Biochemist: The target is ATP synthase subunit delta from Spirochaetota.

Target sequence: MSVKLASRYAAALYQAAEEKKALKEVRHDMKKIGKLAGIRQISAYCKRTGLTIKNSEEFINQAFIPYIGNLTARTLQLLVQNGRLAVLPFLAEAYLRHEEKKSKTVRVLIEAAYKPDAGLRTLLAEKLIKRIGKKFFLEIRIIPELLGGIRISWQNRLIDLTLAERFRLFRIFLKSV

Starting minibinder: MPLSPEERRRAVVAALVAEFLSPDFPLGEIPRSFSSPEERRRAAQRVLRLAEILYDAEEAERR

Predicted starting complex, target first:
């Protein structure tokens, strides 16, 4: 359960850091926490059963609070108040993994029978910016078998406007009659 | 050869403090970043208290 809870706290912290424009500061705090959590004695303390809230508060006040920003500090204080100090050793990895997922550039594959001219490439980029909402890059492949038109794919989406696809659908229609 | 319980505690806590203040640990970097001797003293006292908390918790677990 601590790994799943760590992901929840990490996502919430990332969102709060994004809203307060403190992502760089919180990233630095997570690296510090990750290094400290790699120390056997600290990780073992966090995982103890029977810790009181008071003992847990004293621990974070000595080990973490003076060395991190306010947003990160409040997150650790919430962990302690909720009796979830055991989440702390997993928090840094969960946050950095969440940050990496949010920052990845989207690969957009464009397949066409012929090379798109500069005007078409510009128009496609303009329309894709609005649909994707993230940084992306275009990979263009020339596939003469498409006969004409364009096929666009990214992540789990596909838009097929090729002549080959139209011809295939027409053949299927003819066989159904 | 047998140290008293308090002598043993003091020795182990001192070893933890030395480890935590080494250049390879984040706590070791923090005292050097403070601008005044008093701030550095308070940071060292926090490292000492942390080492005591960790040692005492492990000793309670063994008993």
């Amino acid at each position: 359960m601590s790994v799943k809870l760590a992901s929840r706290y990490a996502a919430a912290l990332y969102q709060a850091a994004e809203e307060k424009k403190a992502l760089k500061e919180v990233r630095h705090d997570m690296k510090k926490i990750g290094k400290l959590a790699g120390i056997r004695q600290i990780s073992a303390y966090c995982k103890r059963t029977g810790l009181t809230i008071k003992n847990s508060e004293e621990f974070i006040n000595q080990a973490f609070i003076p060395y991190i920003g306010n947003l990160t500090a409040r997150t650790l204080q919430l962990l302690v108040q909720n009796g979830r100090l055991a989440v702390l050793p997993f928090l840094a990895e969960a946050y950095l993994r969440h940050e990496e997922k949010k920052s990845k550039t989207v690969r957009v594959l464009i397949e066409a029978a012929y090379k798109p001219d500069a005007g078409l490439r510009t128009l496609l980029a303009e329309k894709l910016i609005k649909r994707i909402g993230k940084k992306f890059f275009l990979e263009i492949r020339i596939i003469p078998e498409l006969l004409g038109g364009i096929r666009i794919s990214w992540q789990n989406r596909l838009i097929d406007l090729t002549l080959a696809e139209r011809f295939r659908l027409f053949r299927i229609f003819l066989k159904s009659v | 050869m047998p140290l008293s319980p308090e002598e043993r505690r003091r020795a182990v806590v001192a070893a933890l403090v030395a480890e935590f203040l080494s250049p390879d640990f984040p706590l070791g970097e923090i005292p050097r970043s403070f601008s005044s001797p008093e701030e550095r003293r308070r940071a060292a006292q926090r490292v000492l208290r942390l080492a005591e908390i960790l040692y005492d918790a492990e000793e309670a677990e063994r008993r």

Structural biologist: All structures and binding effects here are computed, and none has been tested experimentally.

Biochemist: Is the binder variant p.Pro2Arg predicted to outperform the starting design?

Structural biologist: No, it is on par. Pro2 has no steady target contact, and the variant's placement is too uncertain to interpret. The starting design remains the running best.

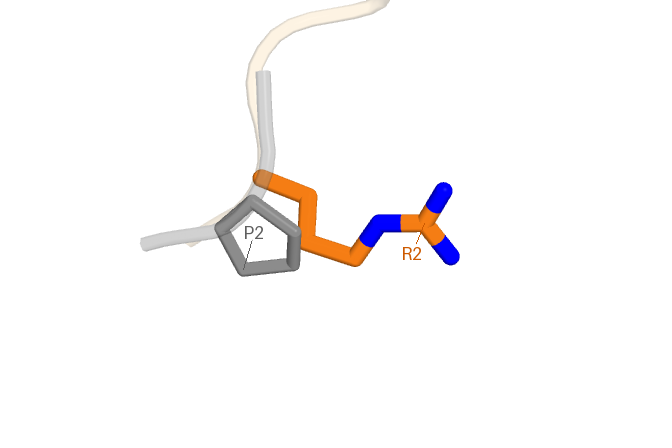
The p.Pro2Arg variant overlaid on the earlier pose, with the old side chain gray, the new orange, and no target residue (otherwise blue) close enough to draw. Only one of the repeated predictions is pictured each time, with dashes for its possible hydrogen bonds; the text counts only contacts that most of the models share.

Biochemist: Does p.Phe25Val/p.Arg46Tyr improve or worsen predicted binding?

Structural biologist: It worsens it. Originally, loop residue Phe25 rests against target Ile39, and Arg46 in the third helix against target Pro66. The variant has no reliable pose, and either mutation could be responsible.

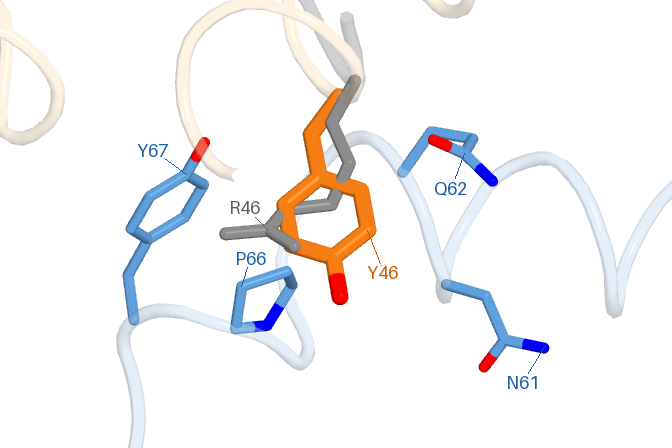
The p.Arg46Tyr site with target Asn61, Gln62, Pro66 and Tyr67.

Biochemist: Which way does predicted binding move with p.Arg49His?

Structural biologist: Downward. Arg49, in the third helix, forms a salt bridge with target Glu58 and leans on target Gln62. The variant's position is unclear, but histidine, shorter and mostly uncharged, probably cannot maintain that bridge.

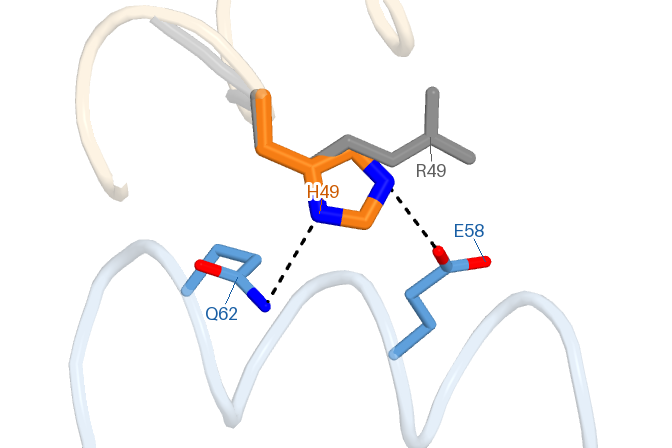
The p.Arg49His site with target Glu58 and Gln62.

Biochemist: Is p.Phe20Glu/p.Arg46Glu expected to beat the running best?

Structural biologist: No, it underperforms, without a dependable pose. Phe20 in the first helix covers target Ile39, while Arg46 meets target Pro66. Carboxylates may suit these nonpolar partners poorly, though the two effects cannot be separated.

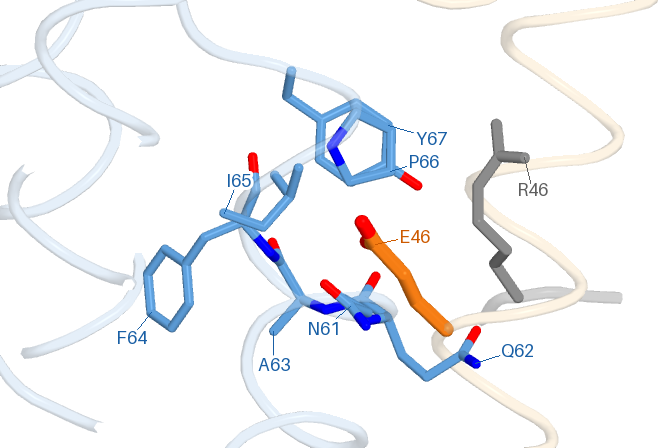
The p.Arg46Glu site overlaid on the earlier pose, near target Gln62, Pro66 and Tyr67.

Biochemist: Does p.Leu27Tyr help or hurt in the model?

Structural biologist: It helps, and becomes the running best. Leu27 in the second helix touches target Leu36 and Tyr67. Tyrosine keeps both, reaches target Ile39 and Ala63, and hydrogen-bonds to the Ala63 backbone. Binder Leu50 also gains target Ile42. The ring plausibly fills this hydrophobic patch better while its hydroxyl anchors it.

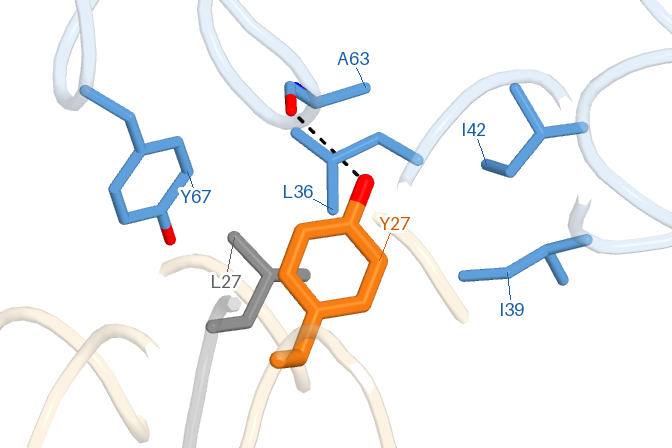
The p.Leu27Tyr site with target Leu36, Ile39, Ile42, Ala63 and Tyr67.

Biochemist: In which direction does p.Ala18Arg/p.Ala43Val shift predicted binding?

Structural biologist: Upward, so both carry forward. Position 18 in the first helix has no stable contact either way. In the third helix, Ala43 only grazes target Tyr67, whereas the larger valine settles against it. Target Ile42 also trades binder Leu50 for Tyr27. The added packing may help, but neither mutation is isolated.

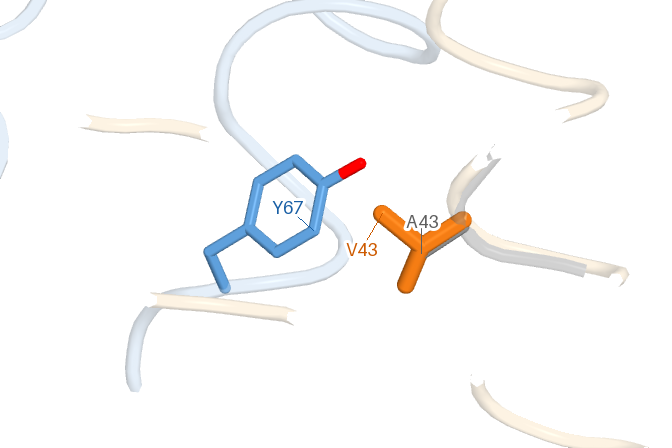
The p.Ala43Val site with target Tyr67.

Biochemist: Should p.Leu54Met/p.Glu61Trp outperform the running best?

Structural biologist: No, predicted binding is far worse, with no trustworthy pose. In the third helix, Leu54 nestles against target Gln41, Ile42 and Tyr45, and Glu61 pairs with target Arg48. Flexible methionine may fit less well, or bulky tryptophan may crowd the interface.

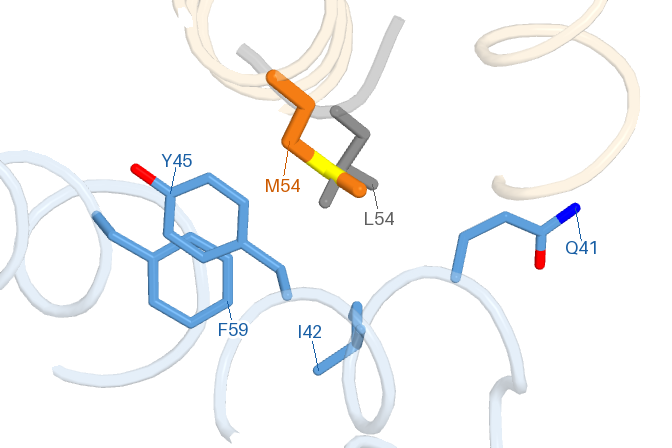
The p.Leu54Met site with target Gln41, Ile42, Tyr45 and Phe59.

Biochemist: On the current background, does p.Pro2Arg improve or worsen predicted binding?

Structural biologist: Neither, so it is set aside. Both residues lack a lasting target contact, suggesting that this end of the binder matters little.

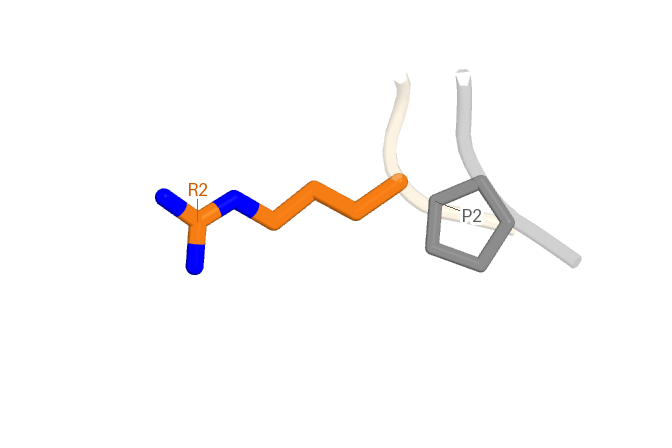
The p.Pro2Arg site, with no target residue close enough to draw.

Biochemist: What direction does the prediction take for p.Ala11Arg/p.Phe25Asn?

Structural biologist: Upward, giving a new running best. Position 11 in the first helix makes no steady contact before or after, and Asn25 only brushes target Ile39, where Phe25 packs. Binder Glu29 loses a salt bridge to target Lys35, and binder Leu54 loses target Ile42. The contacts do not explain this gain.

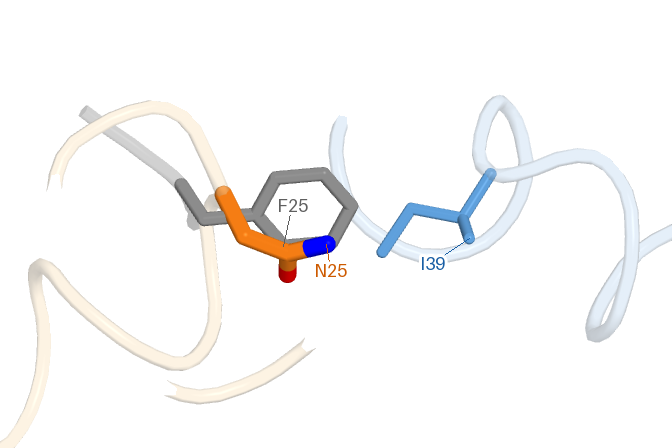
The p.Phe25Asn site with target Ile39.

Biochemist: Is p.Ile53Leu/p.Ala57Val predicted to surpass the running best?

Structural biologist: No, it falls far behind and cannot be placed reliably. In the third helix, Ile53 fits against target Tyr45, Glu58 and Phe59. Ala57 lies against target Tyr45 and Arg48, with a backbone hydrogen bond to the latter. Altered branching or extra bulk could disrupt this close fit.

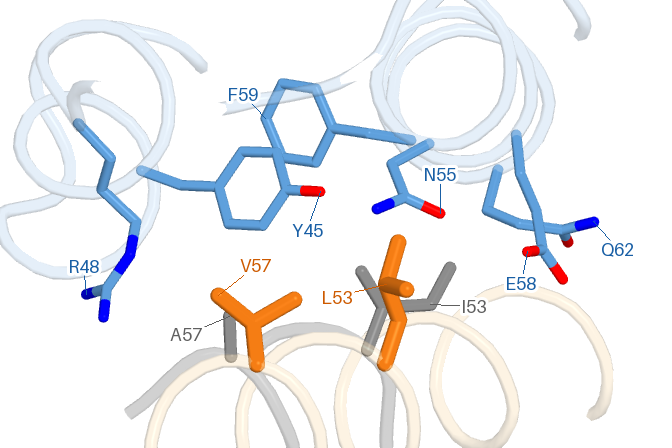
The p.Ile53Leu/p.Ala57Val sites overlaid on the earlier pose, near target Tyr45, Arg48, Glu58 and Phe59.

Biochemist: Does p.Ile53Asn strengthen or weaken modeled binding?

Structural biologist: It weakens it greatly, leaving the pose uncertain. Polar asparagine presumably cannot replace isoleucine against the target's Tyr45 and Phe59 rings. Shape may matter too, although the leucine variant also changes position 57.

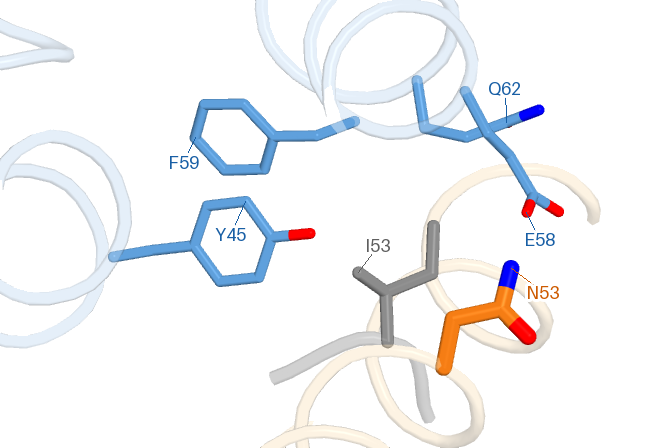
The p.Ile53Asn site overlaid on the earlier pose, with target Tyr45, Glu58, Phe59 and Gln62.

Biochemist: Which way does p.Glu61Ala move expected binding?

Structural biologist: Neither way, so Glu61 stays. Alanine gives up the salt bridge and hardly reaches target Arg48. That bridge thus seems dispensable, so its loss alone is unlikely to explain the p.Leu54Met/p.Glu61Trp result.

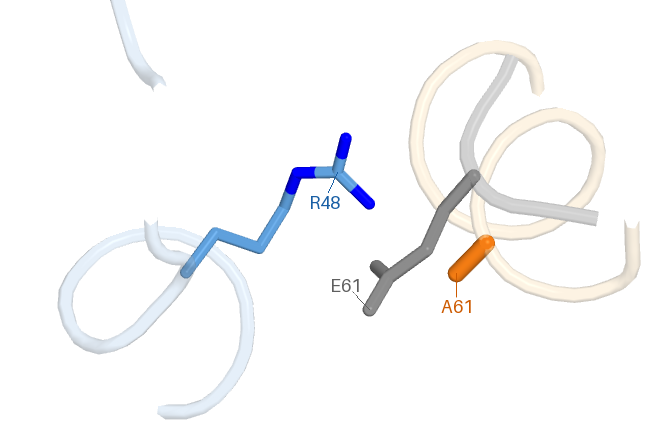
The p.Glu61Ala site with target Arg48.

Biochemist: Does p.Pro31Leu outperform the running best in the prediction?

Structural biologist: Yes, by a wide margin, and it carries forward. Neither residue holds a target contact, but binder Glu29 regains its salt bridge to target Lys35, and binder Ile30 gains target Leu36. Proline lacks the backbone NH used in helical hydrogen bonding, so replacing it may let the second helix position these neighbors better.

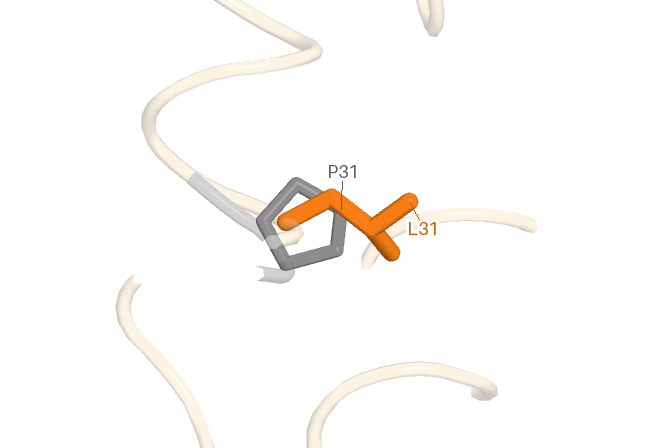
The p.Pro31Leu site, with no target residue close enough to draw.

Biochemist: Is p.Phe20Leu/p.Ile30Leu expected to improve or worsen binding?

Structural biologist: It looks neutral and is not kept. Phe20 covers target Ile39 and Gln41, whereas Leu20 just skims Ile39. Leu30 keeps target Tyr67 but loses target Leu36, and binder Tyr27 loses Tyr67. A new hydrogen bond from binder Glu19 to target Gln41 may partly compensate.

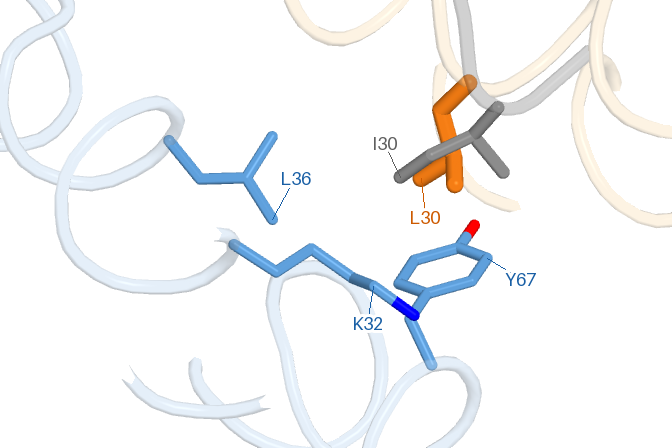
The p.Ile30Leu site with target Lys32, Leu36 and Tyr67.

Biochemist: Where does predicted binding go with p.Phe20Gly/p.Tyr27Phe?

Structural biologist: Downward. Glycine abandons target Ile39 and Gln41 and may loosen the first helix. Phe27 preserves tyrosine's packing but lacks the hydroxyl that bonds to the target's Ala63 backbone. Either loss could account for the decline.

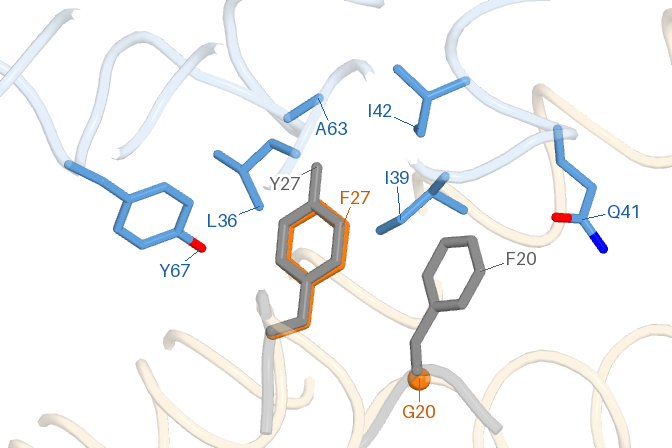
The p.Phe20Gly/p.Tyr27Phe sites with target Leu36, Ile39, Gln41, Ile42, Ala63 and Tyr67.

Biochemist: Is p.Ala44Leu predicted to beat the running best?

Structural biologist: No, it is on par and is left out. Neither side chain at this third-helix position engages the target. Binder Glu19 gains a hydrogen bond to target Gln41, without evident benefit.

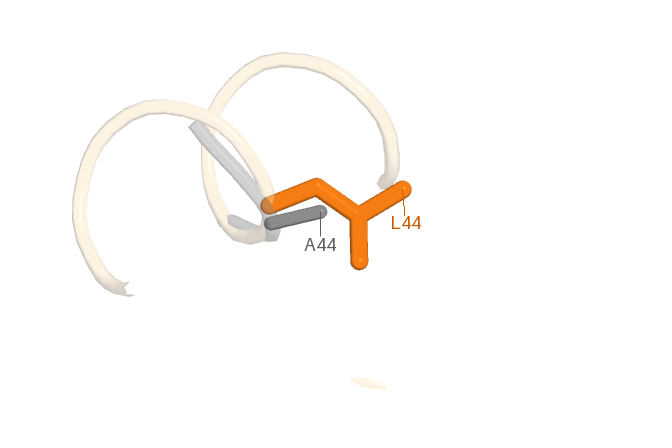
The p.Ala44Leu site, with no target residue close enough to draw.

Biochemist: Which design is best overall?

Structural biologist: The one from the p.Pro31Leu step, carrying p.Ala11Arg/p.Ala18Arg/p.Phe25Asn/p.Leu27Tyr/p.Pro31Leu/p.Ala43Val. It is predicted to bind far better than the start, with a confidently modeled interface.

Final sequence: MPLSPEERRRRVVAALVREFLSPDNPYGEILRSFSSPEERRRVAQRVLRLAEILYDAEEAERR

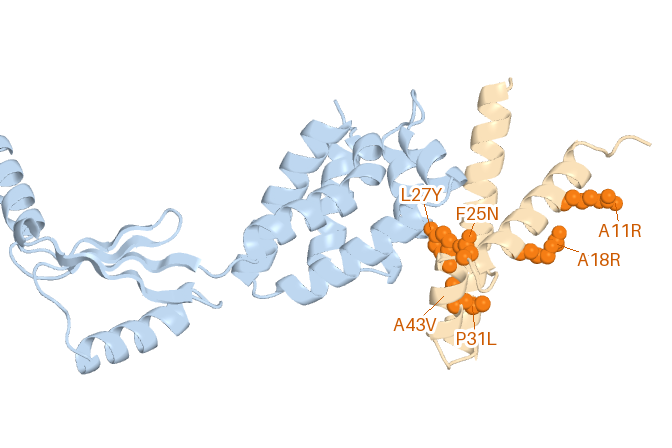
The final complex, with the target pale blue, the binder pale orange, and side chains differing from the start as orange spheres.

Biochemist: What does this target want from a binder?

Structural biologist: The predictions favor hydrophobic coverage of two neighboring areas. In one, binder Tyr27 spans target Leu36, Ile39, Ala63 and Tyr67 and adds a backbone hydrogen bond, flanked by nonpolar residues at 20, 26 and 30. Leucine is favored over proline at 31, apparently indirectly. In the other, binder Leu50, Ile53, Leu54 and small Ala57 cover target Ile42, Tyr45 and Phe59.

Among charged contacts, binder Arg49 pairing with target Glu58 appears important, and binder Glu29 with target Lys35 may help, while Glu61 seems optional.

The predictions argue against asparagine at binder position 53 and histidine at 49. More tentatively, since these mutations come in pairs, they discourage reshaping 54 or 57, replacing Arg46, putting glycine or glutamate at 20, and removing the Tyr27 hydroxyl.